An isoleucine on a target helix sat at the centre of this site, ringed by side chains from both chains of an antibody Fv. The target was an HTH luxR-type domain-containing protein from Nitrospirota. All structures and binding effects described here were predicted by computation, and none was measured.

Target sequence: MRTRINRTVPFFVSRSILSPREKEILERMRDGKTDLEISAIYTISEHTVKFHIKHILRKLQASNRTHAVGIAMQKRLLD

Starting Fv: VH: EVQLQESGPSLVKPSQTLSLTCSVTGDSVSSNAWSWIRKFPGNKLEYMGYINDYGDTGYHPSLKSRISITRDTSKNQYYLQLNSVTTEDTATYYCARNPLYYWGQGTSVTVSS VL: DIVLTQSPATLSVTPGDSVSLSCRASQSVRDLLHWYQQKSHESPRLLIKYANILDSGIPSRFSGSGSGTDFTLSINSVETEDFGMYFCQQFLSHLRTFGGGTKLEIK

The predicted pose of the binder on its target:
Amino acid sequence: MRTRINRTVPFFVSRSILSPREKEILERMRDGKTDLEISAIYTISEHTVKFHIKHILRKLQASNRTHAVGIAMQKRLLD
Amino acid sequence: EVQLQESGPSLVKPSQTLSLTCSVTGDSVSSNAWSWIRKFPGNKLEYMGYINDYGDTGYHPSLKSRISITRDTSKNQYYLQLNSVTTEDTATYYCARNPLYYWGQGTSVTVSS
Amino acid sequence: DIVLTQSPATLSVTPGDSVSLSCRASQSVRDLLHWYQQKSHESPRLLIKYANILDSGIPSRFSGSGSGTDFTLSINSVETEDFGMYFCQQFLSHLRTFGGGTKLEIK
């Protein structure tokens, strides 16, 4: 279902738009980093890492980590 | 964009407590991990410690008995407290967001009578 | 505790020379190592991420290599603005550590 937009709002507002931290974490997933390594990289709890990954999967409508990276590359969400 | 700014005294007497503040804009102190680093005369860097997203801390072993890192999420600030300073604590002190891509400009602290 | 040992402590060169700086870790840090440059009166400047990825805006004469315990920062054709301190920094552990630094100075 599409939300109707006005002149000043992008035509498509998508729940797949990643926050800056989510984009960073998805880039680490593309690099093959484990949850523990991501936890170390950002000095955040492993629980927080898992929370971010869960939200990334939902936003991209991905079934798993590999699928999420594939979607992000196809849609050019990563550098 | 994330910006960090150190503030506090530039001169502290031996045996006193050094207290510094890092003011953060462009990010929430509660959402990330934050560090204190210092540079000694002679250009050596020492990672002093961190406070993470849950408020847990980790400290350099040589400082563990006299260092404290805390935060105030309502002010979007985090703090360094270093007790019982000596002239060996004379350094430039930096705050930074992990993984240390964003640094403050640094604040020079001299410990002297 | 992860110790990073940098060598040499001082490297004296003429502009145009090519140099390599070493960083060795007391245990594997995988590729979780950054290189920083620090000039007088400045904050550290990130040069190389994850052992070998050049940060945005850093000149291509800088490069990094290595993984695990042995790492190298290379500068091809040193320029006058490159003189200063160079530090490696591991981030495998929440408690980061820096190497002792290498001073790059004019001969």
């Amino acid at each position: 279902m599409r939300t109707r937009i006005n002149r000043t709002v992008p035509f498509f507002v998508s729940r797949s738009i990643l926050s800056p931290r989510e984009k960073e974490i998805l880039e680490r997933m593309r690099d093959g980093k484990t949850d523990l390594e991501i936890s170390a990289i950002y000095t955040i709890s492993e629980h927080t890492v898992k929370f971010h990954i869960k939200h990334i999967l939902r936003k991209l409508q991905a079934s798993n980590r590999t699928h999420a990276v594939g979607i992000a590359m196809q849609k050019r969400l990563l550098d | 964009e994330v910006q960090l700014q150190e503030s506090g005294p530039s001169l502290v007497k031996p045996s006193q407590t050094l207290s510094l503040t890092c003011s953060v804009t462009g990010d929430s102190v509660s959402s990330n991990a934050w560090s204190w680093i210092r540079k000694f005369p002679g250009n050596k860097l020492e990672y002093m410690g961190y406070i993470n997203d849950y408020g847990d801390t980790g400290y350099h072993p040589s400082l563990k008995s006299r260092i404290s890192i805390t935060r105030d999420t309502s002010k979007n600030q985090y703090y360094l407290q270093l007790n019982s300073v000596t002239t060996e604590d004379t350094a430039t002190y930096y705050c930074a967001r992990n993984p240390l891509y964003y640094w403050g400009q640094g604040t020079s602290v001299t410990v002297s009578s | 505790d992860i110790v990073l040992t940098q060598s040499p402590a001082t490297l004296s060169v003429t502009p145009g020379d090519s140099v390599s700086l070493s960083c060795r870790a007391s245990q594997s840090v995988r590729d979780l190592l950054h290189w920083y440059q620090q000039k007088s009166h400045e904050s550290p400047r990130l040069l190389i991420k994850y052992a070998n990825i050049l940060d945005s805006g850093i000149p291509s004469r800088f490069s990094g290599s290595g993984s695990g315990t042995d790492f190298t920062l290379s500068i091809n054709s040193v320029e006058t603005e490159d003189f200063g301190m160079y530090f490696c920094q591991q981030f495998l552990s929440h408690l980061r550590t820096f190497g002792g630094g290498t001073k790059l100075e004019i001969k």

Antibody residues are marked HC (heavy chain) or LC (light chain) and numbered sequentially along each chain; unmarked residues are the target's. That isoleucine, Ile41, lay against HC Pro99 and LC Leu32, Tyr50 and Phe91. Nearby, Thr43 made hydrogen bonds to both chains, while Lys33 and Glu37 formed salt bridges with CDR-L1. Each design was built on the best so far, called the parent sequence.

## Design 1: LC 96

With tyrosine in place of LC Arg96, the target was predicted to be engaged less well than by the parent sequence. The arginine in CDR-L3 had hydrogen-bonded to Thr43 and the backbones of Ala40 and Ile41. Tyrosine lost the Ala40 bond, presumably because one hydroxyl cannot serve as many acceptors as a guanidinium group.

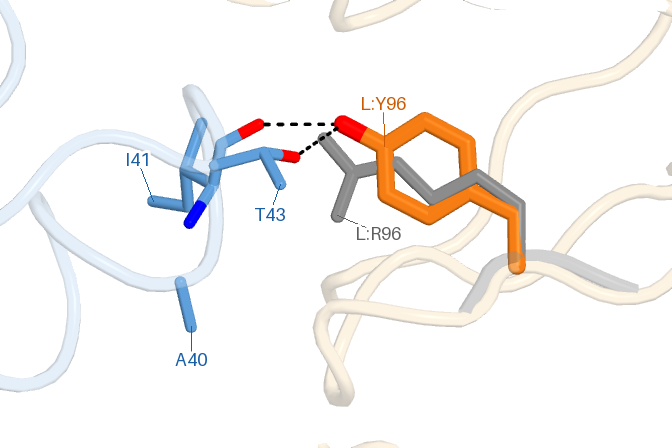
Tyrosine (orange) in place of LC Arg96 (gray), with target Ala40, Ile41 and Thr43 (blue) and the old binder laid onto the new pose. These views use one predicted model apiece and draw its polar contacts as dashes; the description keeps to bonds found in a majority of the models.

## Design 2: LC 91

Serine in place of LC Phe91 left the modelled potency about equal to that of the parent sequence. The ring had packed against Ile41, whereas serine only grazed it and Ala40. That packing seemed dispensable here, and phenylalanine stayed for now.

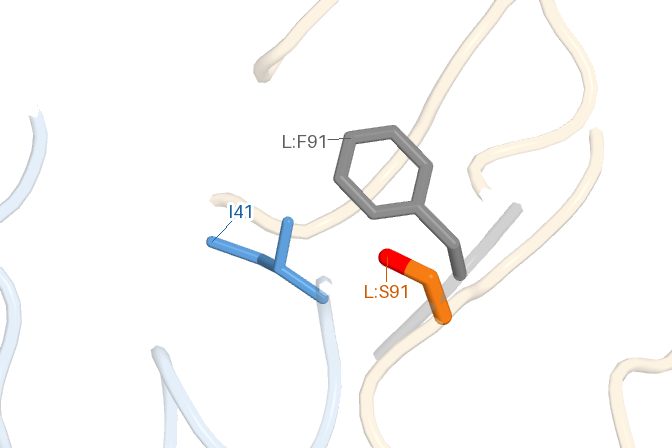
Serine in place of LC Phe91, beside target Ile41.

## Design 3: LC 94

Versus the parent sequence, the variant with tyrosine in place of LC His94 was predicted to bind about equally well. Both rings hydrogen-bonded to Ser39 and lay against Ala40 and Thr43. Tyrosine traded a second bond, to the Ser39 backbone, for packing on that residue, apparently an even exchange. Histidine was retained.

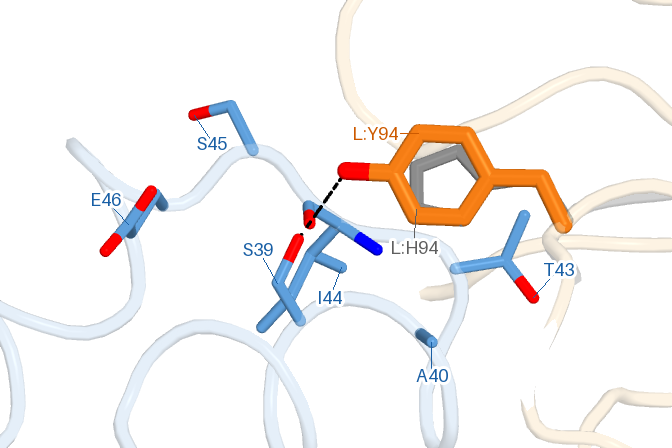
Tyrosine in place of LC His94, with target Ser39, Ala40 and Thr43 through Glu46.

## Design 4: HC 54, LC 50 and LC 91

With asparagine in place of HC Tyr54, glutamine in place of LC Tyr50 and arginine in place of LC Phe91, computed engagement fell below that of the parent sequence. HC 54 remained peripheral, near Thr48. LC Gln50 gained hydrogen bonds to the target's Arg28 and Asp31, but both LC substitutions withdrew aromatic packing from Ile41, and LC Arg30 stopped packing on Glu37. The polar gains perhaps failed to repay these losses, though no single substitution could be blamed.

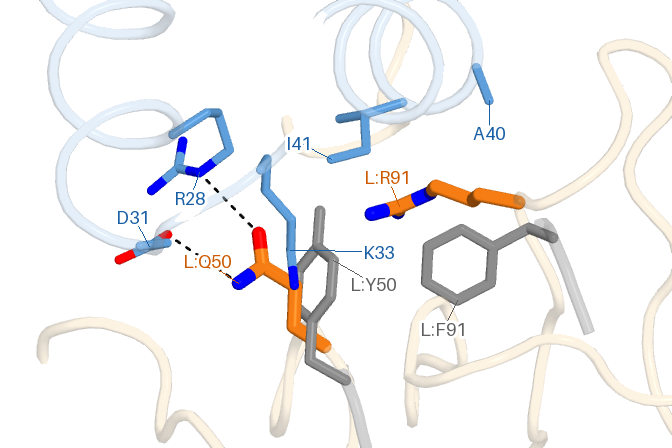
Glutamine in place of LC Tyr50 and arginine in place of LC Phe91, with target Arg28, Asp31, Lys33, Ala40 and Ile41.

## Design 5: LC 50

Asparagine in place of LC Tyr50 lowered predicted potency relative to the parent sequence. The CDR-L2 ring had covered Ile41, while the short amide merely brushed Lys33. This suggested that the isoleucine needed a broad nonpolar partner on this side.

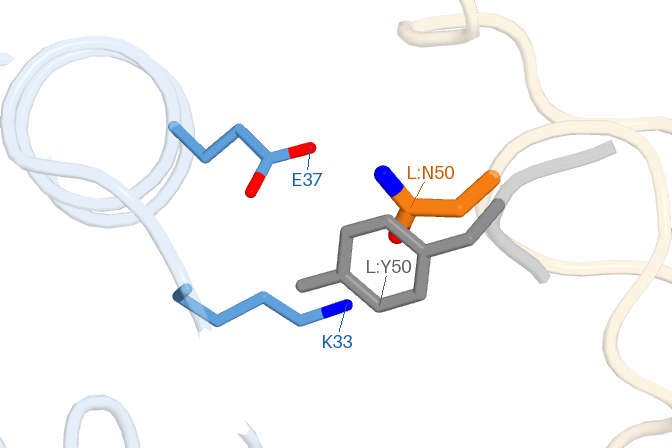
Asparagine in place of LC Tyr50, near target Lys33 and Glu37, with the old binder laid onto the new pose.

## Design 6: HC 54, LC 50 and LC 96

Versus the parent sequence, the variant with histidine in place of HC Tyr54, proline in place of LC Tyr50 and leucine in place of LC Arg96 was expected to be a far weaker binder. No reliable pose emerged, so its contacts could not be read. Plausibly, losing the ring over Ile41 compounded the loss of the arginine's hydrogen bonds, which a leucine side chain cannot make.

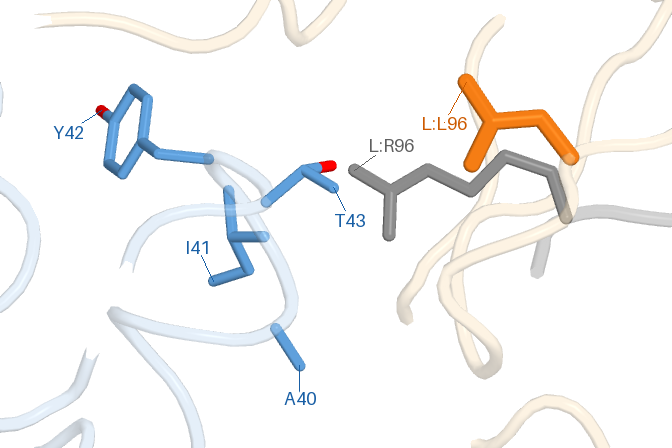
Leucine in place of LC Arg96, with target Ala40, Ile41, Tyr42 and Thr43.

## Design 7: HC 32, LC 31 and LC 92

With proline in place of HC Asn32, serine in place of LC Asp31 and glutamine in place of LC Leu92, the target was engaged worse in the model than by the parent sequence. The HC Asn32 hydrogen bond to Arg21 and the LC Asp31 salt bridge to Lys33 both disappeared, while LC 92 stayed marginal. A new salt bridge from HC Arg97 to Glu24 apparently did not compensate.

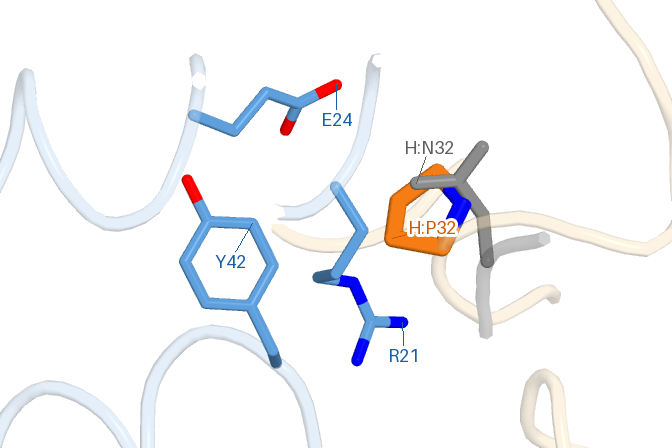
Proline in place of HC Asn32, near target Arg21, Glu24 and Tyr42, with the old binder laid onto the new pose.

## Design 8: LC 32

Valine in place of LC Leu32 made the binder less potent than the parent sequence in the prediction. Valine still packed on Ile41 and added Lys33, but LC His94 lost its bond to the Ser39 backbone. The shorter, branched side chain may have shifted how the light chain sat; the local contacts alone did not explain the drop.

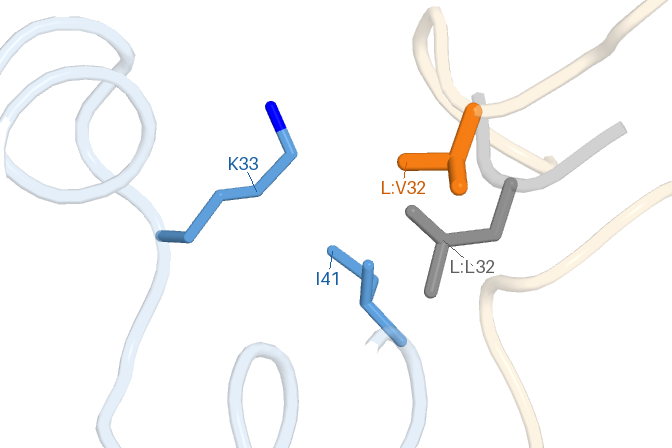
Valine in place of LC Leu32, with target Lys33 and Ile41.

## Design 9: LC 32, 91 and 92

Versus the parent sequence, the variant with serine in place of LC Leu32, arginine in place of LC Phe91 and phenylalanine in place of LC Leu92 was predicted to be the weaker binder. LC Phe92 found packing on Leu36 and Glu37, but Ile41 lost two hydrophobic partners and LC Arg96 let go of Thr43. Gains at the rim seemed a poor trade for losses at the centre.

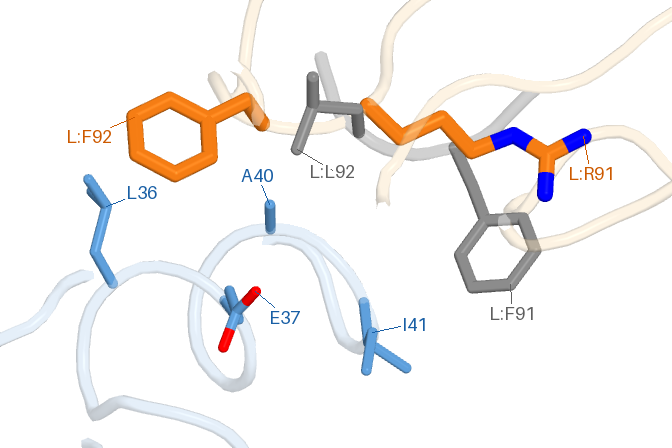
Phenylalanine in place of LC Leu92 and arginine in place of LC Phe91, with target Leu36, Glu37, Ala40 and Ile41.

## Design 10: HC 98

With tyrosine in place of HC Asn98, the target was predicted to be engaged better than by the parent sequence. The contacts did not explain why: the CDR-H3 hydrogen bond to Thr43 was gone, HC Ala33 no longer packed there, and the new ring only skimmed Ile41. This design became the parent sequence.

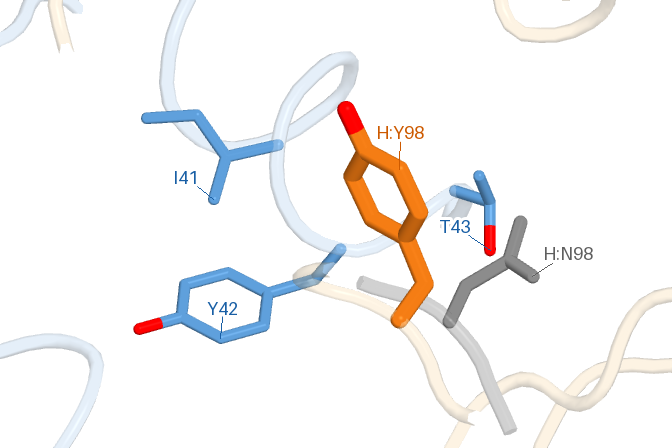
Tyrosine in place of HC Asn98, with target Ile41, Tyr42 and Thr43.

## Design 11: HC 32, HC 98 and LC 96

Histidine in place of HC Asn32, asparagine in place of HC Tyr98 and tyrosine in place of LC Arg96 together reduced computed potency relative to the new parent sequence. HC 32 made little contact either way. HC Asn98 and LC Tyr96 both bonded to Thr43, but the arginine's bonds to the Ala40 and Ile41 backbone were lost. That echoed design 1, although undoing the HC 98 substitution could also have contributed.

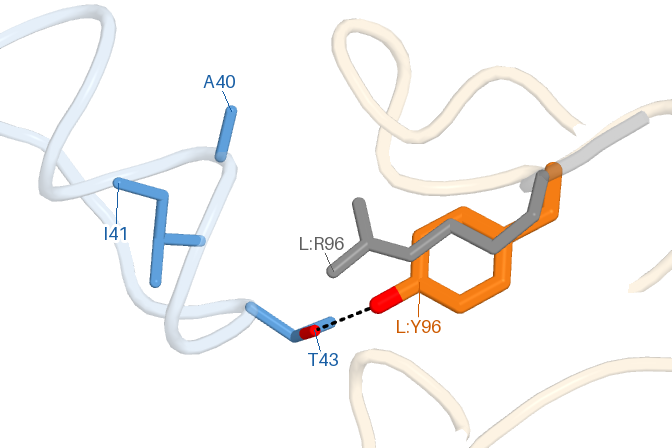
Tyrosine in place of LC Arg96, with target Ala40, Ile41 and Thr43.

## Design 12: HC 31, HC 53 and LC 31

Versus the parent sequence, the variant with lysine in place of HC Ser31, tyrosine in place of HC Asp53 and glutamine in place of LC Asp31 was predicted to bind far more weakly. It settled into no trustworthy pose. HC Ser31 had made no lasting contact, but HC Asp53 had paired with Arg21 and LC Asp31 with Lys33. Removing both carboxylates while adding a positive charge probably suited these basic residues poorly.

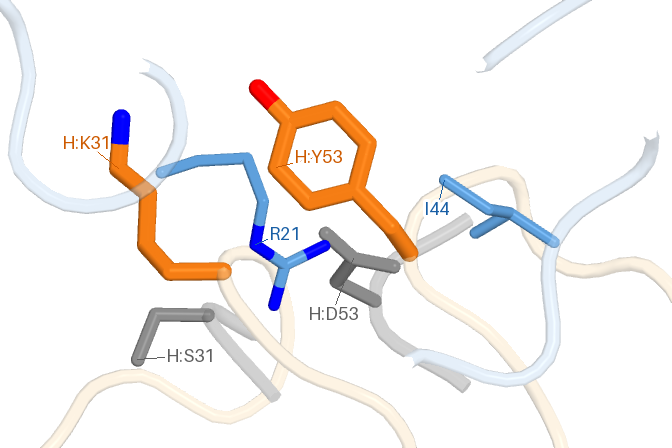
Tyrosine in place of HC Asp53 and lysine in place of HC Ser31, with target Arg21 and Ile44.

## Design 13: LC 91

With serine in place of LC Phe91, now alongside HC Tyr98, modelled engagement was worse than for the parent sequence. Packing on Ile41 was lost as in design 2, and LC Tyr50 also came away from Lys33. The ring's value therefore appeared to depend on the residue at HC 98.

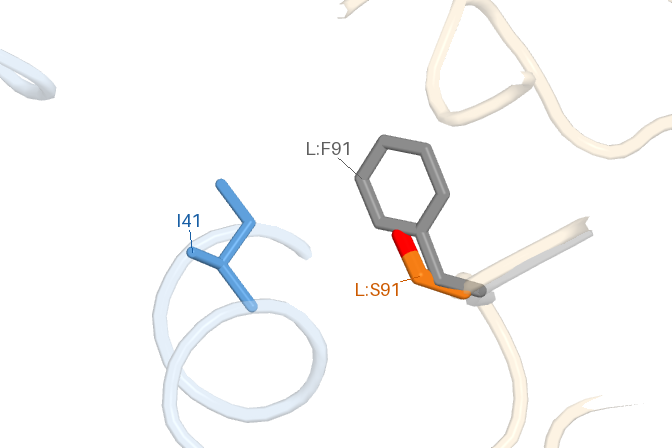
Serine in place of LC Phe91 in the HC Tyr98 background, beside target Ile41.

## Design 14: HC 53, HC 98 and LC 91

Glutamate in place of HC Asp53, asparagine in place of HC Tyr98 and serine in place of LC Phe91 raised predicted potency above that of the parent sequence. The glutamate in CDR-H2 kept the Arg21 salt bridge, HC Asn98 regained Thr43, and HC Pro99 packed on Ile41, which LC Ser91 only grazed. LC His94 gave up its Ser39 bonds.

Only the glutamate distinguished this sequence from design 2, which had merely matched the start, so it was the likely source of the gain. Its extra methylene may have let the salt bridge form with less strain. All three substitutions were carried forward.

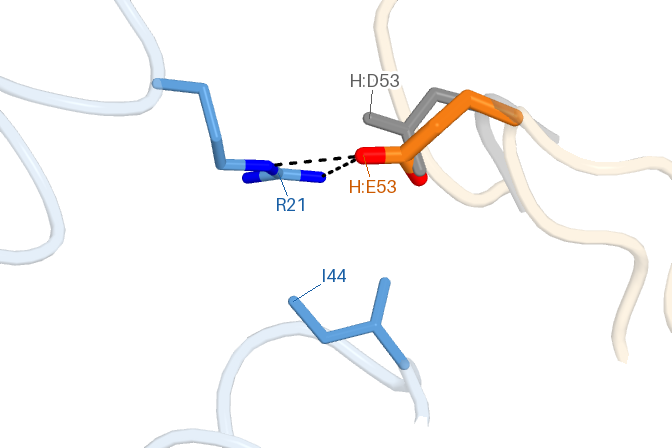
Glutamate in place of HC Asp53, with target Arg21 and Ile44.

## Design 15: HC 50

Versus the parent sequence, the variant with threonine in place of HC Tyr50 was expected to be a much weaker binder. Both side chains packed on Thr43, but LC His94 swapped its bond to the Ile44 backbone for contacts with Ser39 and Ala40. These changes hardly accounted for so large a fall; perhaps the ring had filled space that supported the neighbouring loops.

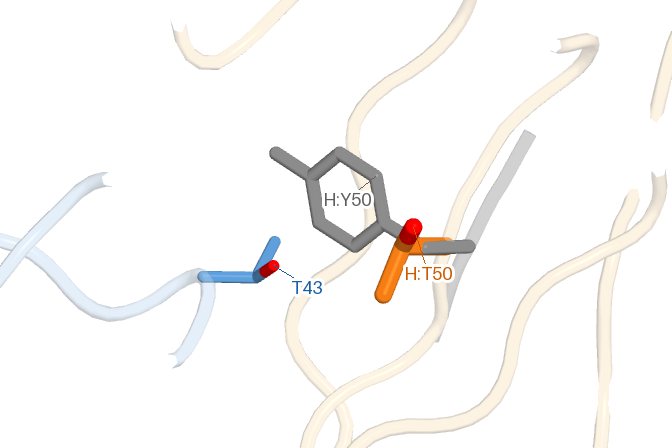
Threonine in place of HC Tyr50, beside target Thr43.

## What the target wanted

Design 14 was the best overall, with a confidently modelled interface and far better predicted binding than the start. It differed from the start only by HC Glu53 and LC Ser91.

Final Fv: VH: EVQLQESGPSLVKPSQTLSLTCSVTGDSVSSNAWSWIRKFPGNKLEYMGYINEYGDTGYHPSLKSRISITRDTSKNQYYLQLNSVTTEDTATYYCARNPLYYWGQGTSVTVSS VL: DIVLTQSPATLSVTPGDSVSLSCRASQSVRDLLHWYQQKSHESPRLLIKYANILDSGIPSRFSGSGSGTDFTLSINSVETEDFGMYFCQQSLSHLRTFGGGTKLEIK

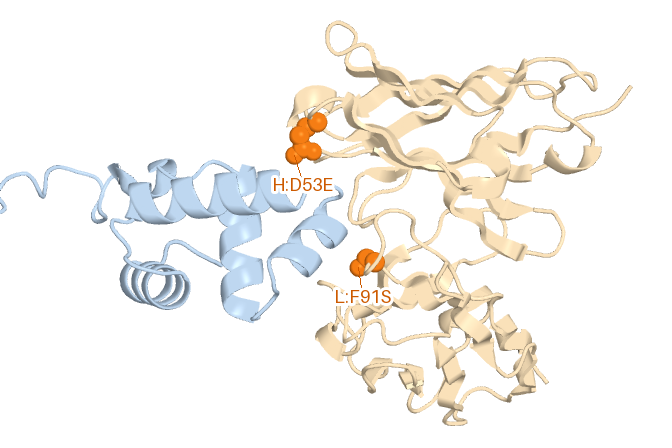
The final complex, with the target pale blue, the binder pale orange and the side chains that differ from the start as orange spheres.

The predictions favored nonpolar cover for Ile41 from LC Tyr50 and LC Leu32, joined by HC Pro99, and a large ring at HC 50 against Thr43. They favored arginine at LC 96, bonding to Thr43 and the Ala40 and Ile41 backbone. At the edges, the best design placed carboxylates opposite basic residues, HC Glu53 at Arg21 and LC Asp31 at Lys33, while LC Arg30 paired with Glu37.

There was latitude at LC 94, which accepted histidine or tyrosine, and at LC 91, which accepted serine alongside HC Asn98 but not HC Tyr98. The changes to avoid, by these predictions, were shrinking either Tyr50 or LC Leu32, replacing LC Arg96, and stripping away the acidic partners of Arg21 and Lys33.